# Designing a minibinder for a Rhizobium ABM domain

The target is an ABM domain-containing protein from Rhizobium.

Target sequence: MSQSLVKITASLTAHPGKAEELRGLLLDMAPHCRAEPGNLRWDVWRDTEMPECYVLDELYRDAEATEAHRRTPHYQAYLAKVPALADRSALILEPVALEE

Starting binder: SEYLEKRYYEILGKVRDKIKETASLPFEERYKTVEDFIEEEFERLVKDVKEGGEIPFNEESKEEIEKVKRRAYKFLFLQLDMGRNNGNDDYYN

The two are predicted to dock like this:
Amino acid sequence: MSQSLVKITASLTAHPGKAEELRGLLLDMAPHCRAEPGNLRWDVWRDTEMPECYVLDELYRDAEATEAHRRTPHYQAYLAKVPALADRSALILEPVALEE
Amino acid sequence: SEYLEKRYYEILGKVRDKIKETASLPFEERYKTVEDFIEEEFERLVKDVKEGGEIPFNEESKEEIEKVKRRAYKFLFLQLDMGRNNGNDDYYN
């Protein structure tokens, strides 16, 4: 009952000329994120029509896991680099009960 | 084309600026203002292609212009609409 999954969907739109550097940053970060105890998924997707747009699909065991994620060294290193590389937006989501 | 990709990024830079300039407006007015700006910029691009000779104005280039215009609208959605109820800009994931 106190455990509620948290999904994060984030978009990162690379600045001109930064798409490959952004891709590298995200791919280098992924194994560290996936190794976090509370992480259940951390995947990188790219929009089919907007090749500079990457989408992160993240799933965490609970809200504490998301707070732990934000305290990791790999998150902090990422946070320092992203503003030079991309514009970002994110949704922080909770499950909706499905009736079937 | 390389020309249209260059023009797209020039327009997107202006869209970023317009988004910043309108930060104090109510959401619906802000969204509409940036939408109208995108339309104006792409109307100017079409005019420039017709008049400039940098690339031919034909069915292929018209389709490419529409593709980059959709990218600009998607950018607007991602920046303003996708996260509008989030209320927190600390999430850089």
């Amino acid at each position: 009952m106190s455990q509620s999954l948290v999904k994060i969907t984030a978009s990162l739109t690379a600045h001109p000329g930064k798409a490959e550097e952004l891709r590298g940053l995200l791919l280098d970060m992924a194994p560290h994120c996936r190794a976090e105890p509370g992480n259940l998924r951390w995947d990188v997707w790219r929009d089919t029509e907007m090749p500079e747009c990457y989408v992160l699909d993240e799933l965490y065991r609970d809200a504490e896991a998301t707070e732990a994620h934000r305290r990791t060294p790999h998150y902090q290193a990422y946070l320092a680099k992203v503003p030079a590389l991309a514009d970002r937006s994110a949704l922080i989501l909770e499950p909706v009960a499905l009736e079937e | 084309s390389e020309y249209l990709e260059k023009r797209y990024y020039e327009i997107l830079g202006k869209v970023r600026d317009k988004i910043k300039e309108t930060a104090s407006l109510p959401f619906e007015e802000r969204y509409k203002t940036v939408e109208d700006f995108i339309e104006e910029e792409f109307e100017r691009l079409v005019k420039d292609v017709k008049e400039g000779g940098e690339i031919p104005f034909n069915e292929e280039s018209k389709e490419e212009i529409e593709k980059v215009k959709r990218r600009a609208y998607k950018f607007l959605f991602l920046q303003l609409d996708m996260g509008r109820n989030n209320g927190n800009d600390d999430y850089y994931n």

Every structure and outcome here comes from computational prediction, and none has been confirmed by experiment.

## The first helix and the target's strands

The binder's R16, in helix 1, forms a salt bridge with the target's D87. Is R16->T predicted to make a better binder? No, a worse one, with no reliable bound arrangement. Threonine is short and neutral, so losing the charge pair is a plausible cause. The starting design remains the reference, the best so far.

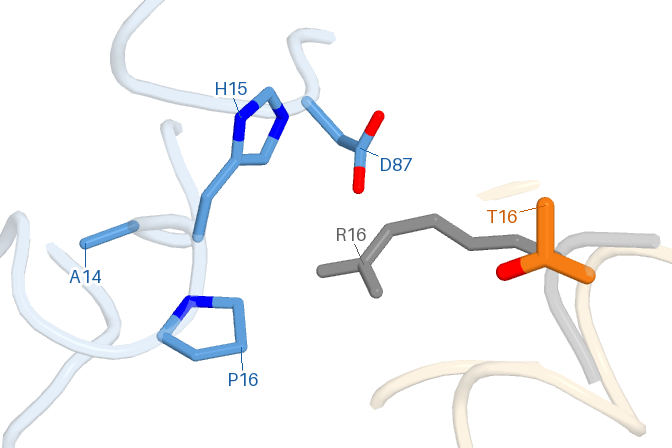
R16->T near the target's P16 and D87, with the old side chain gray, the new one orange and target residues blue. In every panel, a dashed line is a polar contact in that particular model; the description keeps to bonds found in a majority of the models.

The binder's L12 has no stable partner, while its loop residue M82 rests against the target's T9, A10, S11 and L91. Will L12->R with M82->F engage the target more strongly? Yes, in the prediction, and this candidate becomes the reference. R12 hydrogen-bonds to the target's A14 backbone and pairs with its E52, while F82 spreads over T9, S11 and S89 through L91. Either substitution could be responsible.

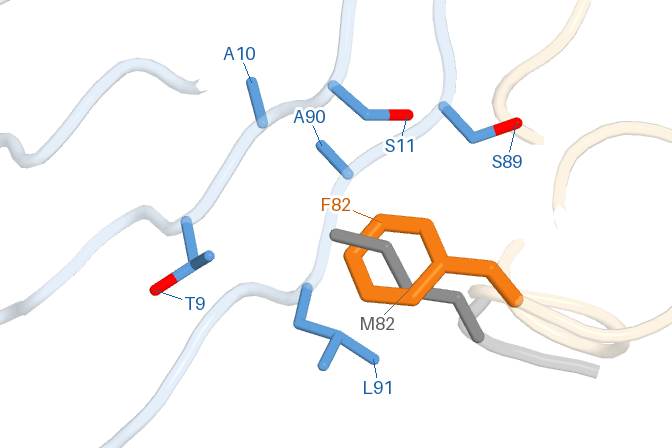
M82->F beside the target's T9, S11, S89 and L91.

## Helix 3 and the target's acidic loop

The binder's Y8 hydrogen-bonds to the target's E52, and its L78 leans on the target's M50. Should Y8->E with L78->F be a priority to make? No, predicted binding falls sharply, and the model cannot place the binder with confidence. A glutamate facing E52 may be repelled, though this pair cannot separate the two effects.

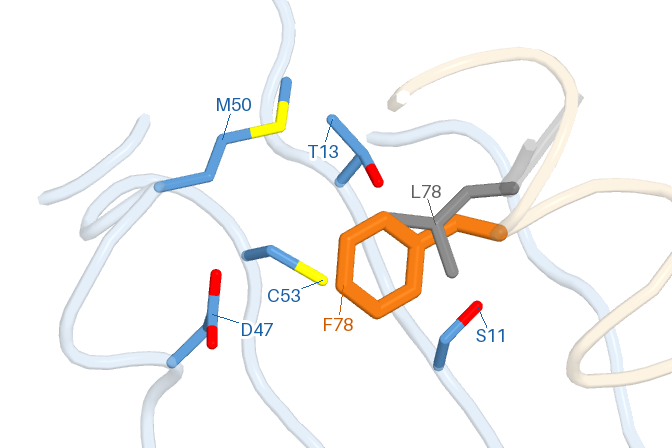
L78->F near the target's S11, M50 and C53.

In helix 3, the binder's F75 sits against the target's T13 and M50. With F75->M, would the binder hold on more firmly? No, the model suggests less firmly. Methionine only grazes the target's M50 and D87, and the binder's L78 loses M50. A rigid ring probably fills this space better than a flexible chain.

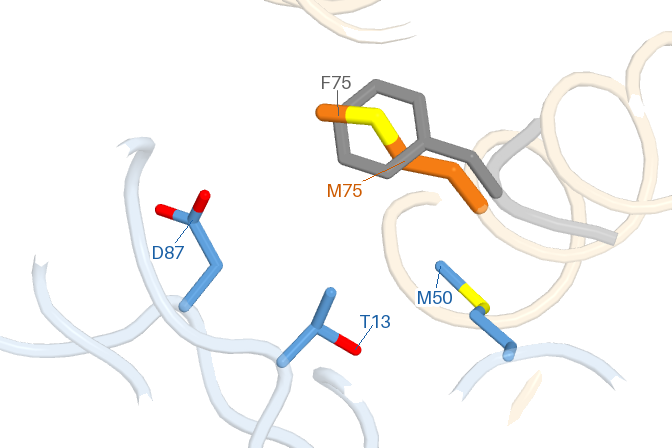
F75->M with the target's T13, M50 and D87.

The binder's Y73, also in helix 3, makes no lasting contact with the target. What verdict describes the predicted effect of Y73->Q? Improvement. Glutamine finds no partner either, so contacts do not explain the gain, but Q73 joins the reference.

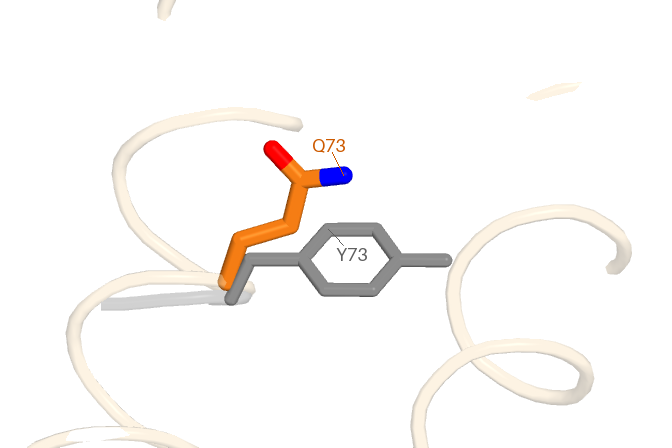
Y73->Q, with no target residue close enough to draw.

The binder's R70 makes a salt bridge to the target's E49. Is R70->E predicted to bind better? No, worse. The glutamate has no consistent partner, probably because negative charge is unwelcome beside a target loop carrying D47, E49 and E52.

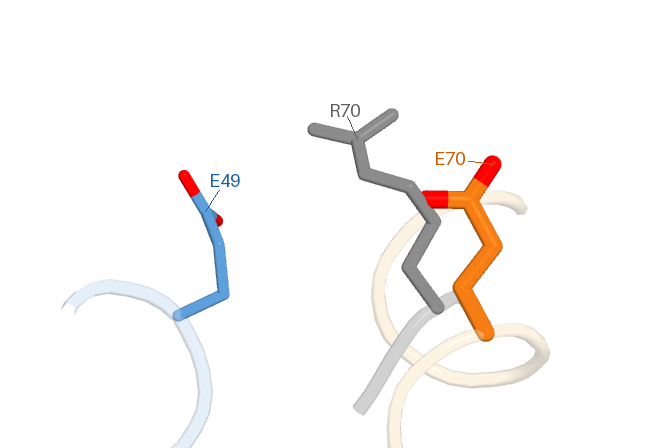
R70->E and the target's E49.

The binder's R71 pairs with the target's E52 and touches M50 and P51; its K74 pairs with D47 and touches M50. Will R71->H with K74->E strengthen engagement? No, it is predicted to be far weaker. H71 hydrogen-bonds to the target's E49, but the salt bridges vanish and E74 sits near the like-charged D47. Lost attraction and added repulsion may both contribute.

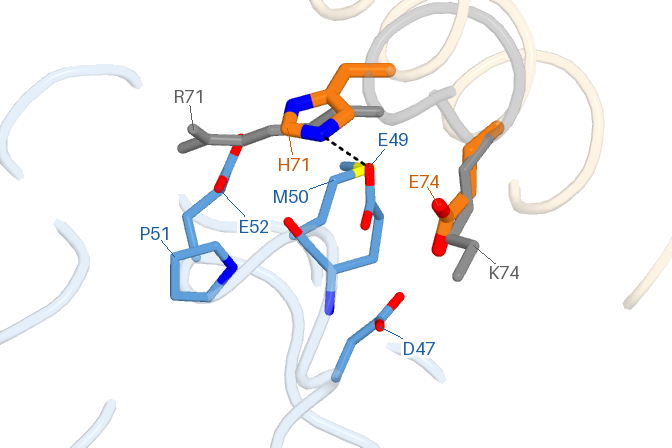
R71->H and K74->E beside the target's D47, E49, M50 and E52.

The binder's L78 now nestles against the target's M50 and C53. Does L78->R deserve priority? No, computed binding falls. Arginine keeps C53, hydrogen-bonds to S11 and forms a salt bridge with D47, but gives up M50. Covering that nonpolar side chain may be worth more than another charge pair.

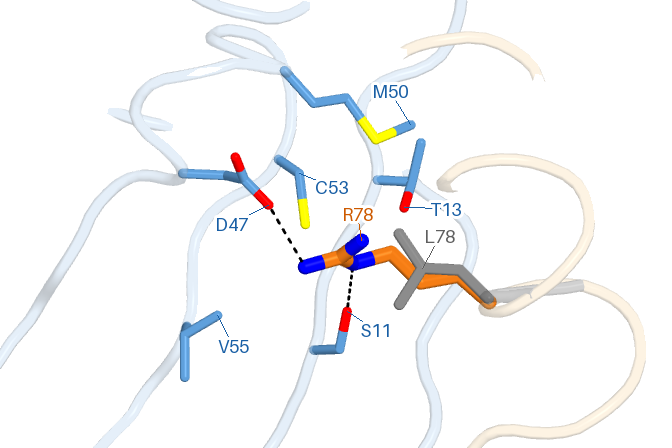
L78->R among the target's S11, D47, M50 and C53.

## Helix 1 and the target's E52

The binder's Y8 lies against the target's E52 as well as hydrogen-bonding to it. Would Y8->E alone give a firmer hold? No, a much weaker one is predicted, with no trustworthy placement. Replacing a hydrogen-bond donor with an acid beside another acid is the likely problem, and could by itself account for the earlier result with L78->F.

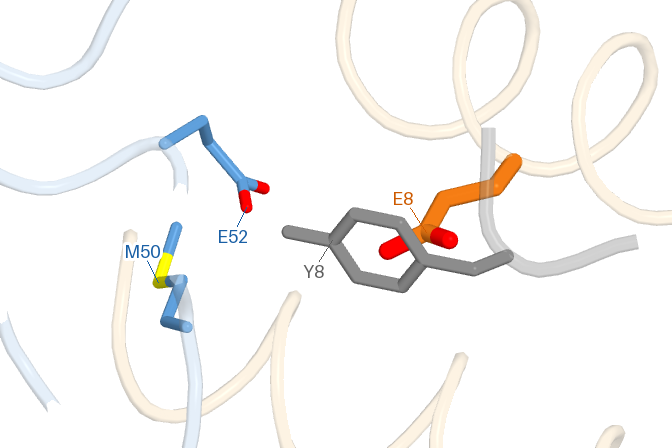
Y8->E near the target's M50 and E52.

The binder's R12 links the target's A14 backbone and E52. What is R12->N predicted to bring? Decline, and a steep one. Asparagine holds neither partner. The binder's Y9 picks up E52, but its R70 loses the bridge to E49. Polarity apparently cannot replace arginine's reach and charge.

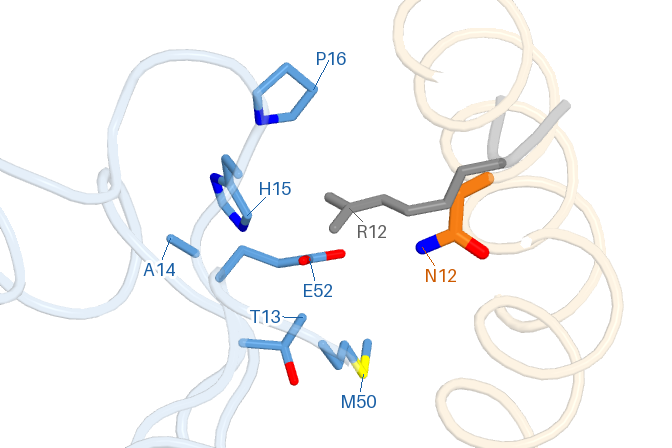
R12->N near the target's A14 and E52.

Along with R12's links to the target's A14 and E52, the binder has Q79 brushing the target's D87. Is R12->L with Q79->A predicted to be the better binder? No, far worse. Neither new side chain keeps a target contact. Given the asparagine result, losing arginine is the likelier cause, although Q79->A is not tested alone.

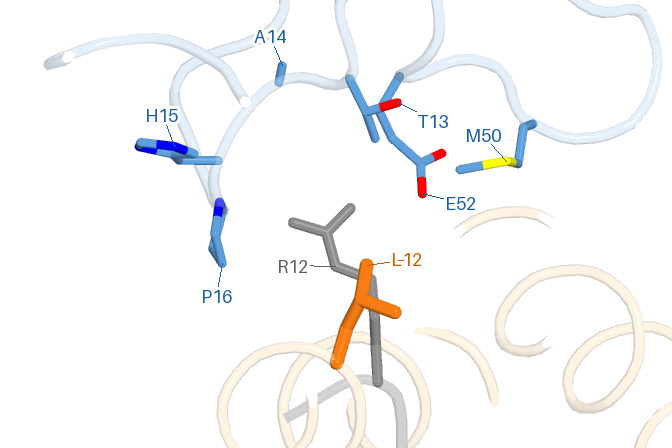
R12->L near the target's A14 and E52.

The binder's Y8 offers both a ring and a hydroxyl to the target's E52. Will Y8->F engage more strongly? No, less strongly in the model, though the loss is smaller than with glutamate. Phenylalanine only skims E52, suggesting that the hydroxyl's hydrogen bond holds the ring in place.

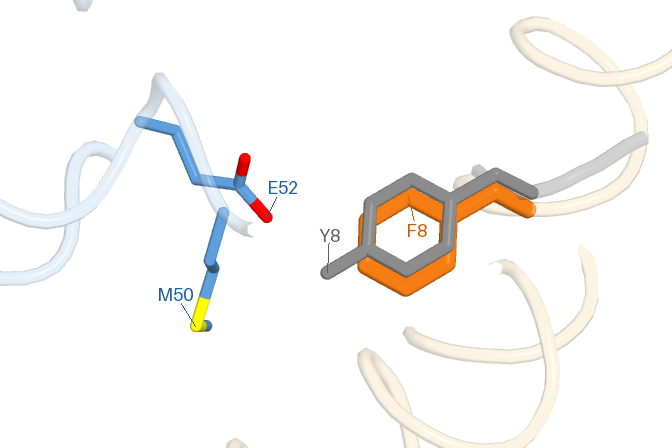
Y8->F beside the target's M50 and E52.

## Helix 3 and the loop that follows

The binder's D81, at the end of helix 3, has no regular target partner. Is D81->G worth prioritizing? Yes, predicted binding rises, and the reference takes on G81. Glycine makes no contact either. It might ease the turn into the loop or help by removing negative charge, but the contacts offer no explanation.

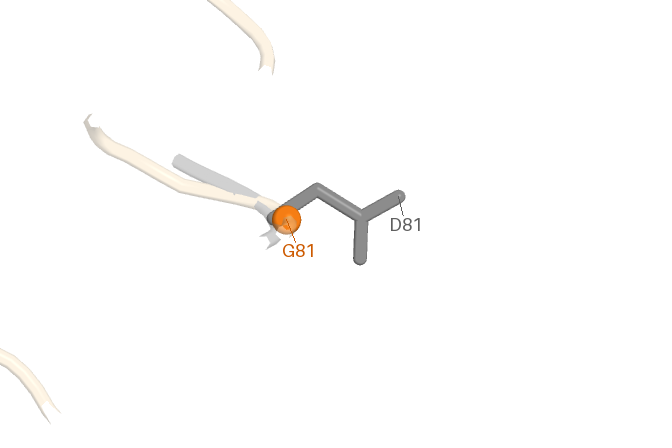
D81->G, with no target residue near enough to show.

The binder's V46, in helix 2, has no steady hold on the target, while F82 covers the target's T9, S11, S89 and L91 and makes a backbone hydrogen bond to S89. Would V46->A with F82->K grip more firmly? No, far less firmly by prediction. K82 just reaches S89, A46 gains nothing, and the binder's R84 loses its backbone bond to the target's A90. Lysine probably suits this uncharged strand surface poorly, though A46 could also disturb the binder's fold.

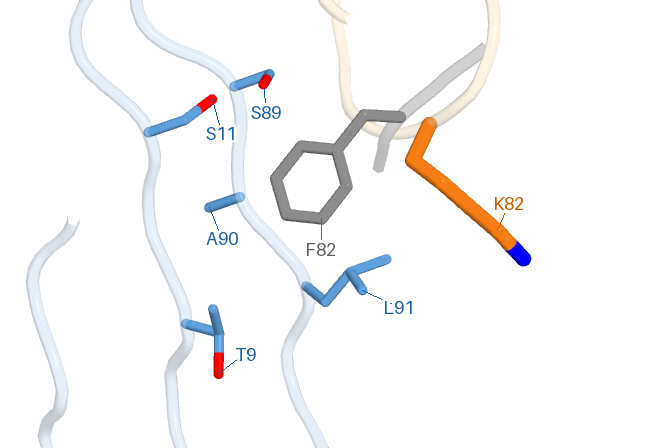
F82->K beside the target's T9, S11, S89 and L91.

The binder's R71 meets the target's M50, P51 and E52, and its R84 bonds backbone to backbone with the target's A90. What verdict sums up the prediction for R71->I with R84->E? Decline. E84 preserves the backbone bond, whereas I71 touches E49 and M50 without bridging to E52. That points toward position 71, without isolating it.

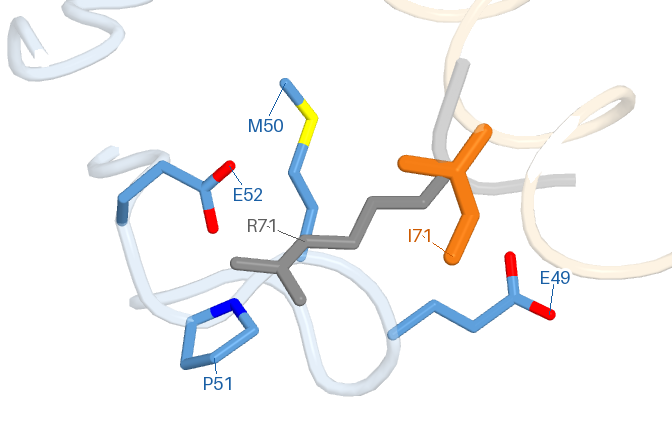
R71->I near the target's E49, M50, P51 and E52.

## Around the target's M50

The binder's Y8 bonds to the target's E52, and its F75 contacts T13 and M50. Is Y8->F with F75->Y predicted to bind better? No, worse. F8 hardly meets E52, Y75 keeps only M50, and the binder's R16 loses its bridge to D87. Since Y8->F is already unfavorable alone, the tyrosine's share is unclear.

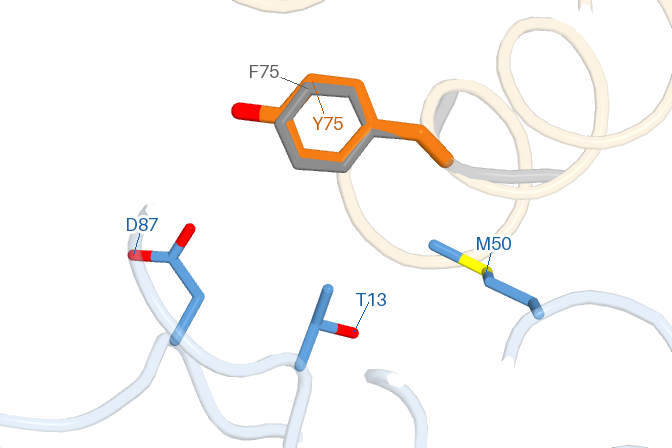
F75->Y with the target's T13, M50 and D87.

The binder's L78 contacts the target's M50 and C53, while N86 in helix 4 lightly touches the target's R88. Will L78->Y with N86->K engage more strongly? Yes, according to the model, and both enter the reference. Y78 retains M50 and C53, adds S11 and hydrogen-bonds to D47; K86 has no stable partner. Unlike arginine, tyrosine reaches D47 while still covering M50, which may explain the gain, though K86 could contribute.

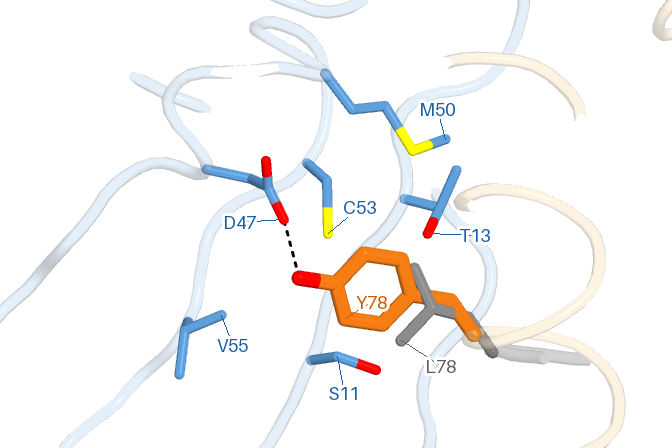
L78->Y among the target's S11, D47, M50 and C53.

The binder's Y8 and R12 both hold the target's E52, with R12 also bonded to the A14 backbone. Should Y8->E with R12->F move up the queue? No, predicted binding drops heavily. E8 has no partner and F12 settles against the target's M50, which seems a poor trade for the polar bonds. The reference stands.

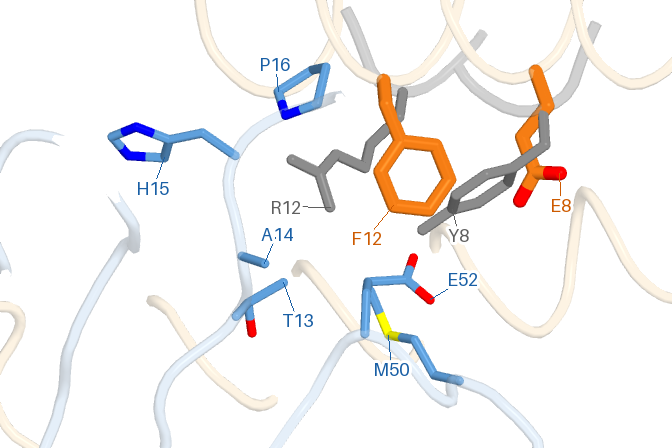
R12->F and Y8->E near the target's A14, M50 and E52.

## What this target wants

The best design carries L12->R, Y73->Q, L78->Y, D81->G, M82->F and N86->K. It is predicted to bind far better than the start, with a confidently modelled interface.

Final binder: SEYLEKRYYEIRGKVRDKIKETASLPFEERYKTVEDFIEEEFERLVKDVKEGGEIPFNEESKEEIEKVKRRAQKFLFYQLGFGRNKGNDDYYN

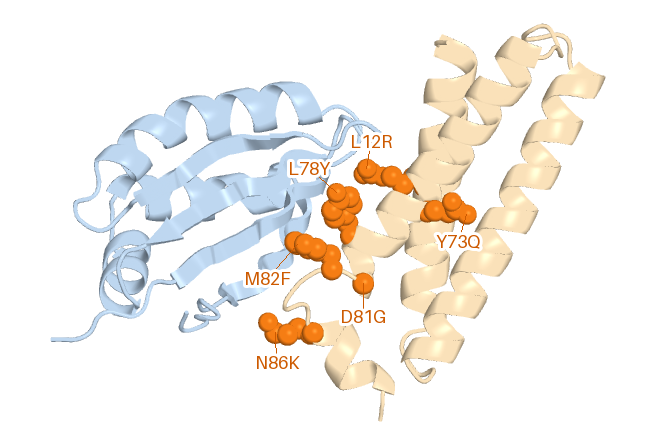
The final complex, with the target pale blue, the binder pale orange and side chains changed from the start as orange spheres.

The predictions favor long, positive side chains facing the target's acids: binder R12 and R71 for E52, R70 for E49, K74 for D47 and R16 for D87. They also favor tyrosine at binder position 8, with its hydroxyl on the target's E52.

Over the target's M50 and strands, they favor aromatic rings: binder F75 against T13 and M50, Y78 spanning M50, C53 and D47, and F82 across T9 to S11, S89 and L91. Support for the last two comes from paired substitutions. The binder's Q73 and G81 help for reasons the contacts leave open.

The predictions argue against acids facing the target's acidic loop, shorter neutral replacements for the binder's R12 or R16, and long charged side chains at binder position 78 or, less certainly, 82.